Side-chain substitutions in a nanobody against an Adlercreutzia RyR domain-containing protein

The target was an RyR domain-containing protein from Adlercreutzia, possibly a single domain of it: MLPFSYSCAAFTASEVECLAILEHRRWLRERQHAGWRYGVMKDVATKRSPYLVPWEELPDRAKEWNRSAVRSIPSLLASVNLAVVK

The starting nanobody, numbered sequentially along its chain, was: DVQLVESGGGLVQAGGSLRVSCAASGRTSSILASGWFRQAPGKEREFVAAIASPYDDEYYADSVKGRFTISRDSAKNTVYLQMNSLKPEDTAVYYCAASKYYLYLLISRAGVYNYWGQGTQVTVSS

Structure prediction before any mutation:
Amino acid sequence: MLPFSYSCAAFTASEVECLAILEHRRWLRERQHAGWRYGVMKDVATKRSPYLVPWEELPDRAKEWNRSAVRSIPSLLASVNLAVVK
Amino acid sequence: DVQLVESGGGLVQAGGSLRVSCAASGRTSSILASGWFRQAPGKEREFVAAIASPYDDEYYADSVKGRFTISRDSAKNTVYLQMNSLKPEDTAVYYCAASKYYLYLLISRAGVYNYWGQGTQVTVSS
Repeated sequence: MLPFSYSCAAFTASEVECLAILEHRRWLRERQHAGWRYGVMKDVATKRSPYLVPWEELPDRAKEWNRSAVRSIPSLLASVNLAVVK
Repeated sequence: DVQLVESGGGLVQAGGSLRVSCAASGRTSSILASGWFRQAPGKEREFVAAIASPYDDEYYADSVKGRFTISRDSAKNTVYLQMNSLKPEDTAVYYCAASKYYLYLLISRAGVYNYWGQGTQVTVSS
């Protein structure tokens, strides 16, 4: 078990961007496999989401949601005594 | 920091419906997941439902799928749990929880939720 004083390295800005794009693409594949398709409004009953678009078409707010998710990963791992090793 | 306040608990007959609410205040922009856990006396707290960034994907425990619906009103910083077709075994204190972490694979793990409400009692009579 890593001691609590062992800190995880934060991702650089370019790493965050790359991982955010990859996370969105992972999400797209999972949603499409589960039968979800694009729709102008989210609708769980018909499996529609407005975010089922390529990264380049995401609104800036949605891109930032993915970046925030990626930024949280090192601290989440640290909370269970794990680390990102590069 | 983030404070969570539940409301809407109460007594309801089996087969009935109830909606509980969780209002968040403080640094709510740091929240990446919100959810509900419940605890009956003498039992461990168990996962009920969650809604998570980035896209408000919904997650449910098997015991509540098809009966409970989680939703979020971002403008009000409020998360709702609509509970339909209630059973006596749904009787518990319902806790709102929130996390600053991306929780996709860990969404049901209470230990990764950073903020907790005080709980609201739901009692389902037979």

All structures and binding effects described here were predicted by computation, and none was measured.

Round one put isoleucine in place of the nanobody's Val112, a CDR3 residue resting against the target's Leu76. The substitution was predicted to be harmless, and the starting design remained the template. Isoleucine kept that contact while the binder's Leu106 lost its own with Leu76, so the extra carbon apparently brought no net gain.

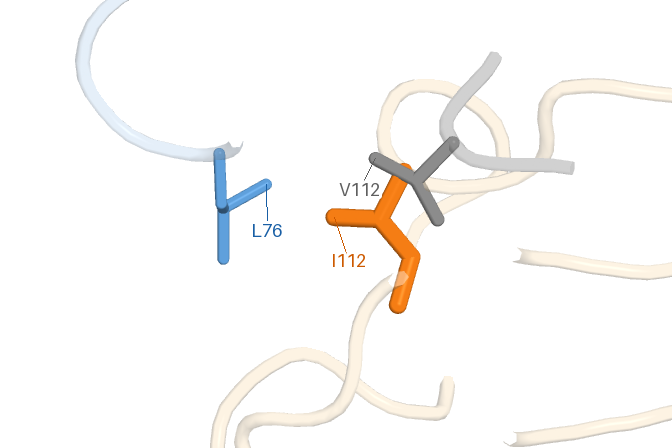
Isoleucine in place of Val112 beside target Leu76, with the old side chain gray, the new one orange and target residues blue, as in all close-ups. Here and below, any dashes link polar atoms that lie close in one sampled model; the text counts only contacts that most of the models share.

Round two combined glycine in place of Tyr101, phenylalanine in place of Tyr104 and isoleucine in place of Val112. On the target, Tyr101 had touched Ser75, Leu76 and Ser79, Tyr104 had touched Arg26, and Val112 Leu76. The modelled interaction got stronger, and this became the template. Gly101 only grazed the target's Ser72 and Leu76, while the other two kept their partners. The binder's Arg109 reached target Val80, although its Glu58 lost a salt bridge to Lys42 and its Tyr102 let go of Glu23. Removing a bulky ring may have let CDR3 settle differently, but no substitution could take sole credit.

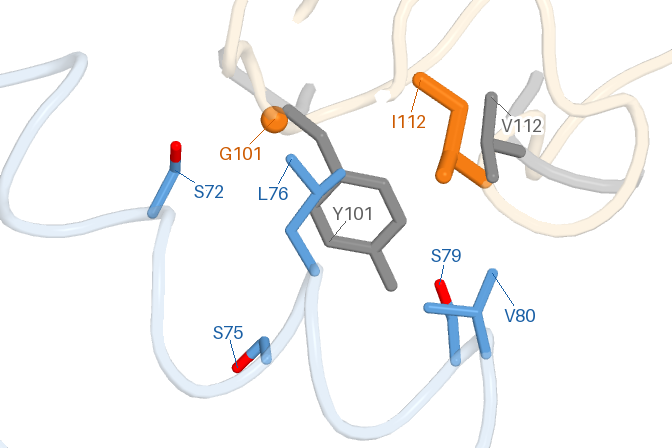
Glycine in place of Tyr101 and isoleucine in place of Val112, with target Ser72, Ser75, Leu76, Ser79 and Val80.

Next came aspartate in place of Phe104, whose ring lay against the target's Arg26. This was predicted to be harmful. Despite its opposite charge, aspartate hardly reached the arginine, and contacts shifted in CDR1 and CDR2. A broad ring probably suited Arg26 better than a short acid did.

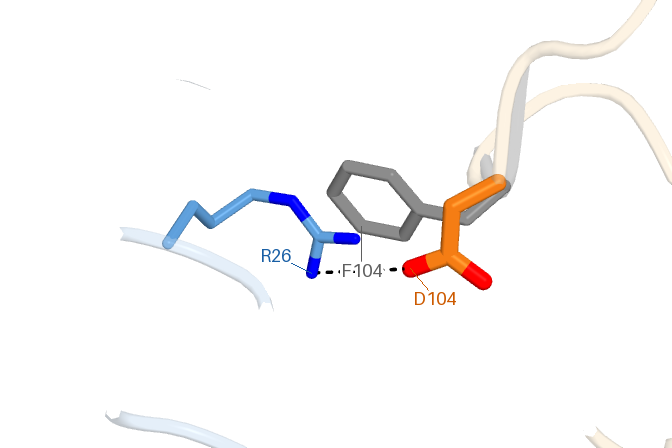
Aspartate in place of Phe104, with target Arg26.

Round four tried histidine in place of Tyr102, which packed against the target's Ala69 and made a backbone hydrogen bond to Ser72. The modelled interaction got weaker. The hydrogen bond survived but the packing did not, suggesting that the smaller, more polar ring covered Ala69 poorly.

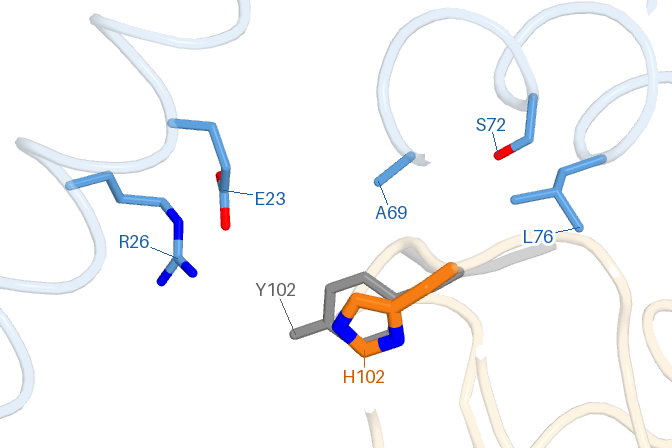
Histidine in place of Tyr102, with target Glu23, Arg26, Ala69, Ser72 and Leu76.

Round five set isoleucine in place of Leu103, which only brushed the target's Ile73 and Leu76. The substitution was predicted to be very harmful. Isoleucine actually packed against both, while the binder's Tyr55 lost contact with target Trp65. The contacts hardly explained so large a loss, though branching next to the backbone may have strained the loop.

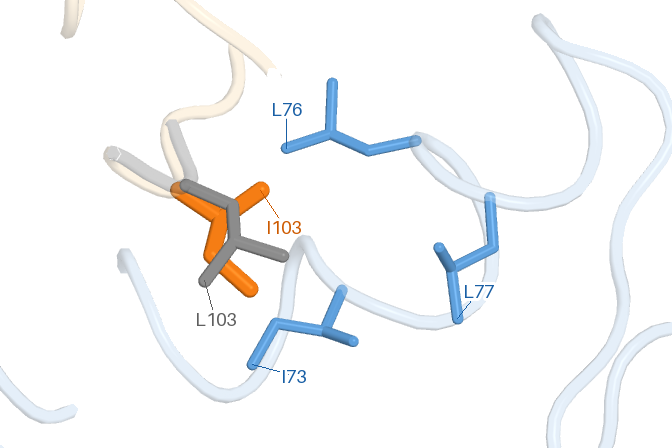
Isoleucine in place of Leu103, with target Ile73, Leu76 and Leu77.

Round six brought asparagine in place of Glu58, asparagine in place of Tyr102 and serine in place of Arg109. Glu58 had skimmed the target's Val44, Tyr102 had met Ala69 and Ser72, and Arg109 had leaned on Val80. The modelled interaction got much weaker, and no reliable docked arrangement emerged. Losing the ring at 102 was a plausible contributor, given the histidine result, but the three effects could not be separated.

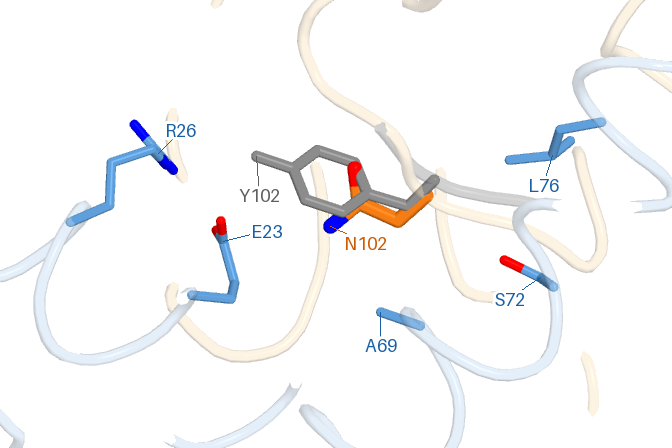
Asparagine in place of Tyr102, with target Glu23, Arg26, Ala69, Ser72 and Leu76.

In round seven the substitutions were aspartate in place of Tyr55, tyrosine in place of Asp57 and phenylalanine in place of Tyr102. In CDR2, Tyr55 hydrogen-bonded to the target's His24 and Asn66 and packed among His24, Trp27, Tyr51 and Trp65, while Asp57 hydrogen-bonded to Trp27. Tyr102 still met Ala69 and Ser72. Together they were predicted to be severely harmful, leaving the nanobody's placement uncertain. I would suspect position 55 first, since a small acid could hardly fill that aromatic pocket.

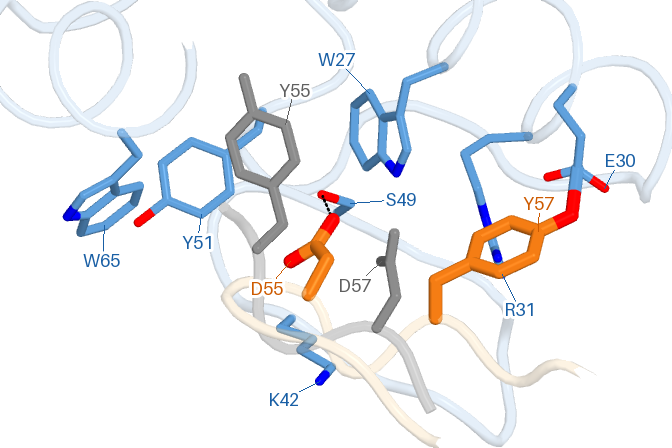
Aspartate in place of Tyr55 and tyrosine in place of Asp57, with target Trp27, Glu30, Arg31, Lys42, Ser49, Tyr51 and Trp65.

Round eight used tyrosine in place of Phe104, valine in place of Ile107 and valine in place of Ile112. Phe104 lay on the target's Arg26 and Ile112 on Leu76, while Ile107 had no lasting partner. The modelled interaction stayed about the same, and the template was kept. The contacts at all three positions were preserved. Since this undid two of round two's substitutions at no evident cost, Gly101 looked the likeliest source of that earlier gain.

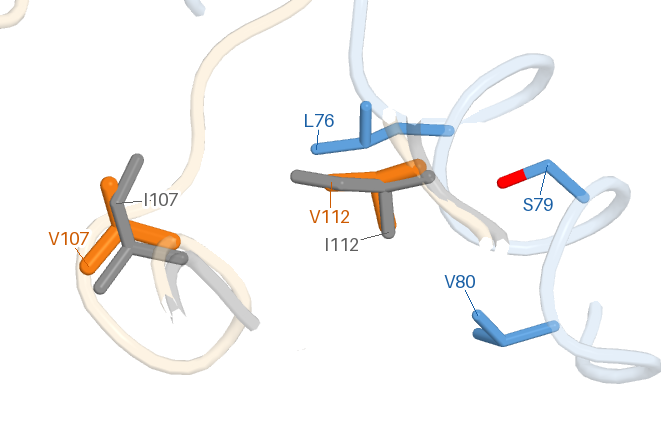
Valine in place of both Ile112 and Ile107, with target Leu76, Ser79 and Val80.

Round nine placed threonine in place of Ser99, a CDR3 residue in marginal contact with the target's Leu76. The modelled interaction weakened. Threonine came no closer to packing, and the binder's Pro54 slipped off target Asn66. Nothing in the local contacts accounted for this, although the added methyl may have nudged the loop.

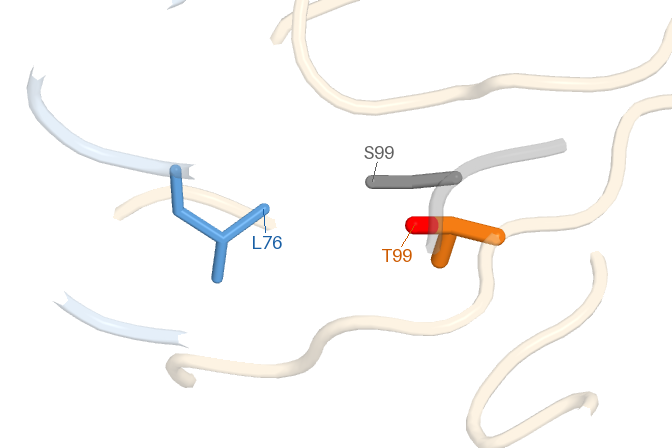
Threonine in place of Ser99, with target Leu76.

Round ten joined leucine in place of Pro54, valine in place of Phe104 and tyrosine in place of Gly111. Pro54 sat against the target's Trp65 and Asn66, Phe104 against Arg26, and the backbone of Gly111 hydrogen-bonded to Ser79. The set was predicted to be harmful. Leucine kept proline's partners, but valine scarcely touched Arg26, and tyrosine traded the hydrogen bond for packing on Val80. The binder's Leu106 and Arg109 also lost their contacts. Either CDR3 substitution could have been responsible.

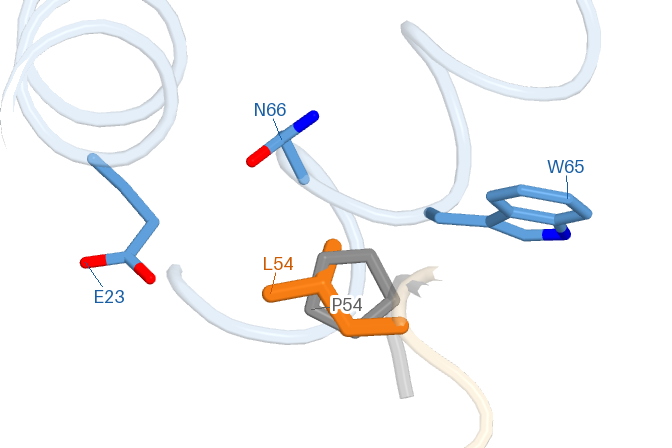
Leucine in place of Pro54, with target Glu23, Trp65 and Asn66.

Round eleven tested threonine in place of Gly101, which lay just within reach of the target's Ser72 and Leu76. The modelled interaction got far weaker, with no trustworthy binding geometry. Size alone was an unlikely reason, since the starting design had docked with tyrosine here. More probably, the loop needed a backbone shape that a beta-branched residue resisted.

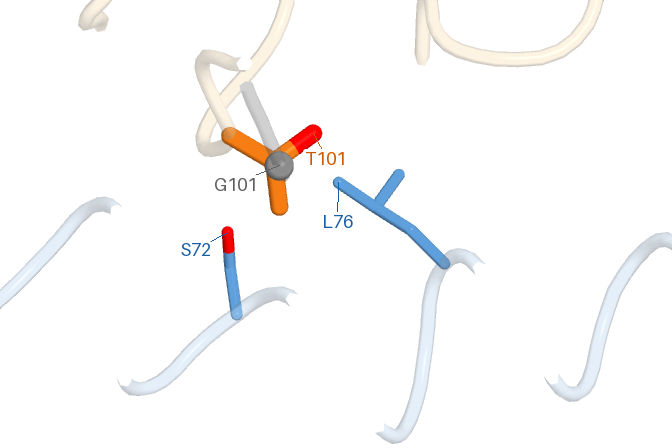
Threonine in place of Gly101, with target Ser72 and Leu76.

Round twelve introduced leucine in place of Pro54, valine in place of Tyr55 and valine in place of Gly101. Pro54 bordered the target's Trp65 and Asn66, Tyr55 filled the pocket by His24 and Trp27, and Gly101 grazed Ser72 and Leu76. The prediction was that this would be very harmful, and the nanobody found no dependable position. Removing the pocket's ring or adding a branched residue at 101 might each have sufficed.

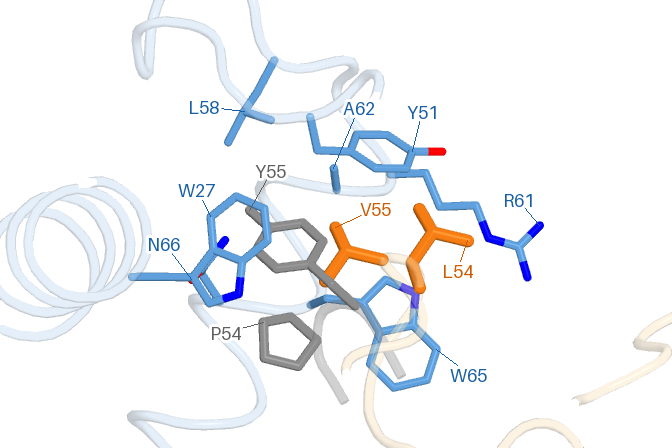
Valine in place of Tyr55 and leucine in place of Pro54, with target Trp27, Tyr51, Leu58, Arg61, Ala62, Trp65 and Asn66.

For round thirteen, it was arginine in place of Ser99, valine in place of Gly111 and aspartate in place of Ile112. Ser99 had brushed the target's Leu76, Gly111 had bonded to Ser79, and Ile112 had packed on Leu76. The modelled interaction weakened sharply, and the complex could not be placed with confidence. Charges beside a greasy leucine were probably costly, though the loss of glycine may also have mattered.

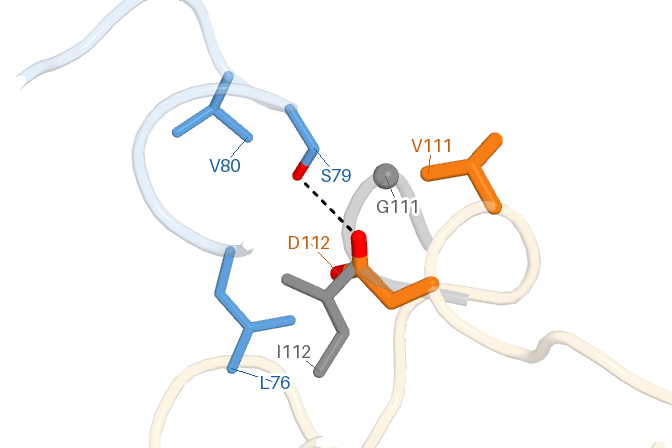
Aspartate in place of Ile112 and valine in place of Gly111, with target Leu76, Ser79 and Val80.

Round fourteen carried arginine in place of Ser53, arginine in place of Lys100 and tyrosine in place of Phe104. Ser53 had no stable partner, Lys100 lightly touched the target's Ser72, and Phe104 lay on Arg26. The combination was predicted to be helpful and became the template. Arg53 now packed on target Trp65, which the binder's Tyr55 released, while positions 100 and 104 kept their contacts. The binder's Leu32 reached Ala69, and its Glu58 regained the Lys42 salt bridge. Arginine lying against a tryptophan ring offered an attractive explanation, though it was never tested alone.

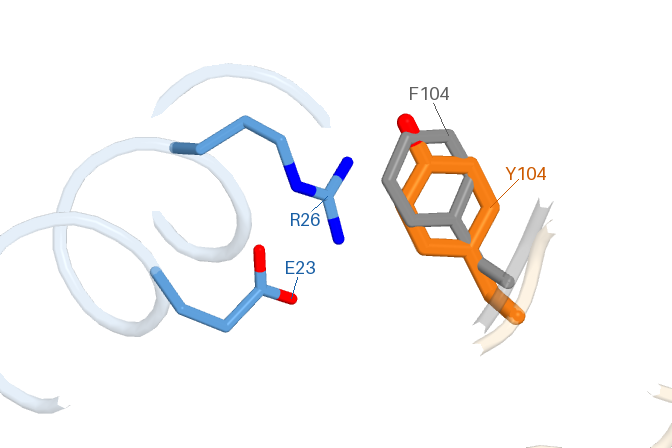
Tyrosine in place of Phe104, with target Glu23 and Arg26.

Round fifteen put lysine in place of Pro54, the CDR2 residue against the target's Trp65 and Asn66. The modelled interaction got much stronger, and the template took this substitution too. Lysine kept both contacts and extended to target Glu23, packing on it and forming a salt bridge. The binder's Tyr55 recovered Trp65, while its Leu32 left Ala69. The new charge pair, which leucine could not have offered, apparently outweighed any repulsion from the target's nearby Arg26.

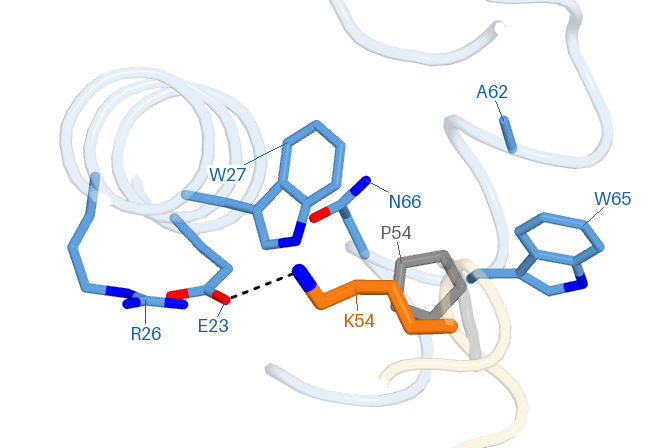
Lysine in place of Pro54, with target Glu23, Arg26, Trp27, Ala62, Trp65 and Asn66.

Round sixteen tried lysine in place of Arg109, by then in only glancing contact with the target's Val80. This was predicted to be harmless, and the template stood. Lysine made no persistent contact, suggesting that this position contributed little.

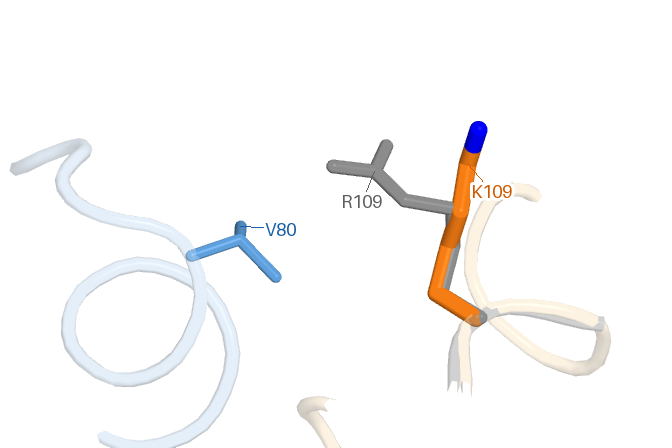
Lysine in place of Arg109, with target Val80.

The best design was therefore the one from round fifteen, with a confidently modelled interface and far stronger predicted binding than the start. It differed by Arg53, Lys54, Arg100, Gly101 and Ile112, and its sequence was: DVQLVESGGGLVQAGGSLRVSCAASGRTSSILASGWFRQAPGKEREFVAAIARKYDDEYYADSVKGRFTISRDSAKNTVYLQMNSLKPEDTAVYYCAASRGYLYLLISRAGIYNYWGQGTQVTVSS

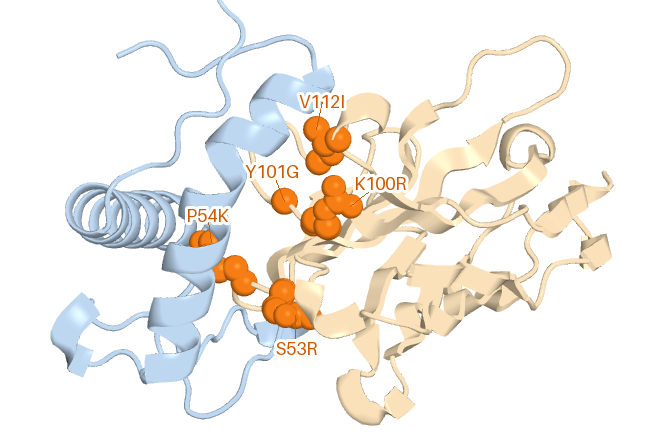
The final complex, with the target pale blue, the binder pale orange and side chains that differ from the start as orange spheres.

So what did the predictions favor against this target? In CDR2, the clearest preference was lysine at 54, long enough to pass the target's Trp65 and pair with Glu23. Around it, the best design had Arg53 on Trp65, Tyr55 in the aromatic pocket, Asp57 bonded to Trp27, and both Glu58 and the Asp56 backbone holding Lys42. In CDR3, the predictions favored glycine at 101, tyrosine at 102 over the target's Ala69, either phenylalanine or tyrosine at 104 against Arg26, and hydrophobic side chains at 106 and 112 on Leu76, with Gly111 bonded to Ser79.

They argued against beta-branched residues at binder positions 99, 101 and 103, and against smaller replacements for the rings at 102 and 104. Less certainly, because the evidence came from combined substitutions, they also disfavored removing Tyr55, enlarging Gly111 or putting a charge at 112.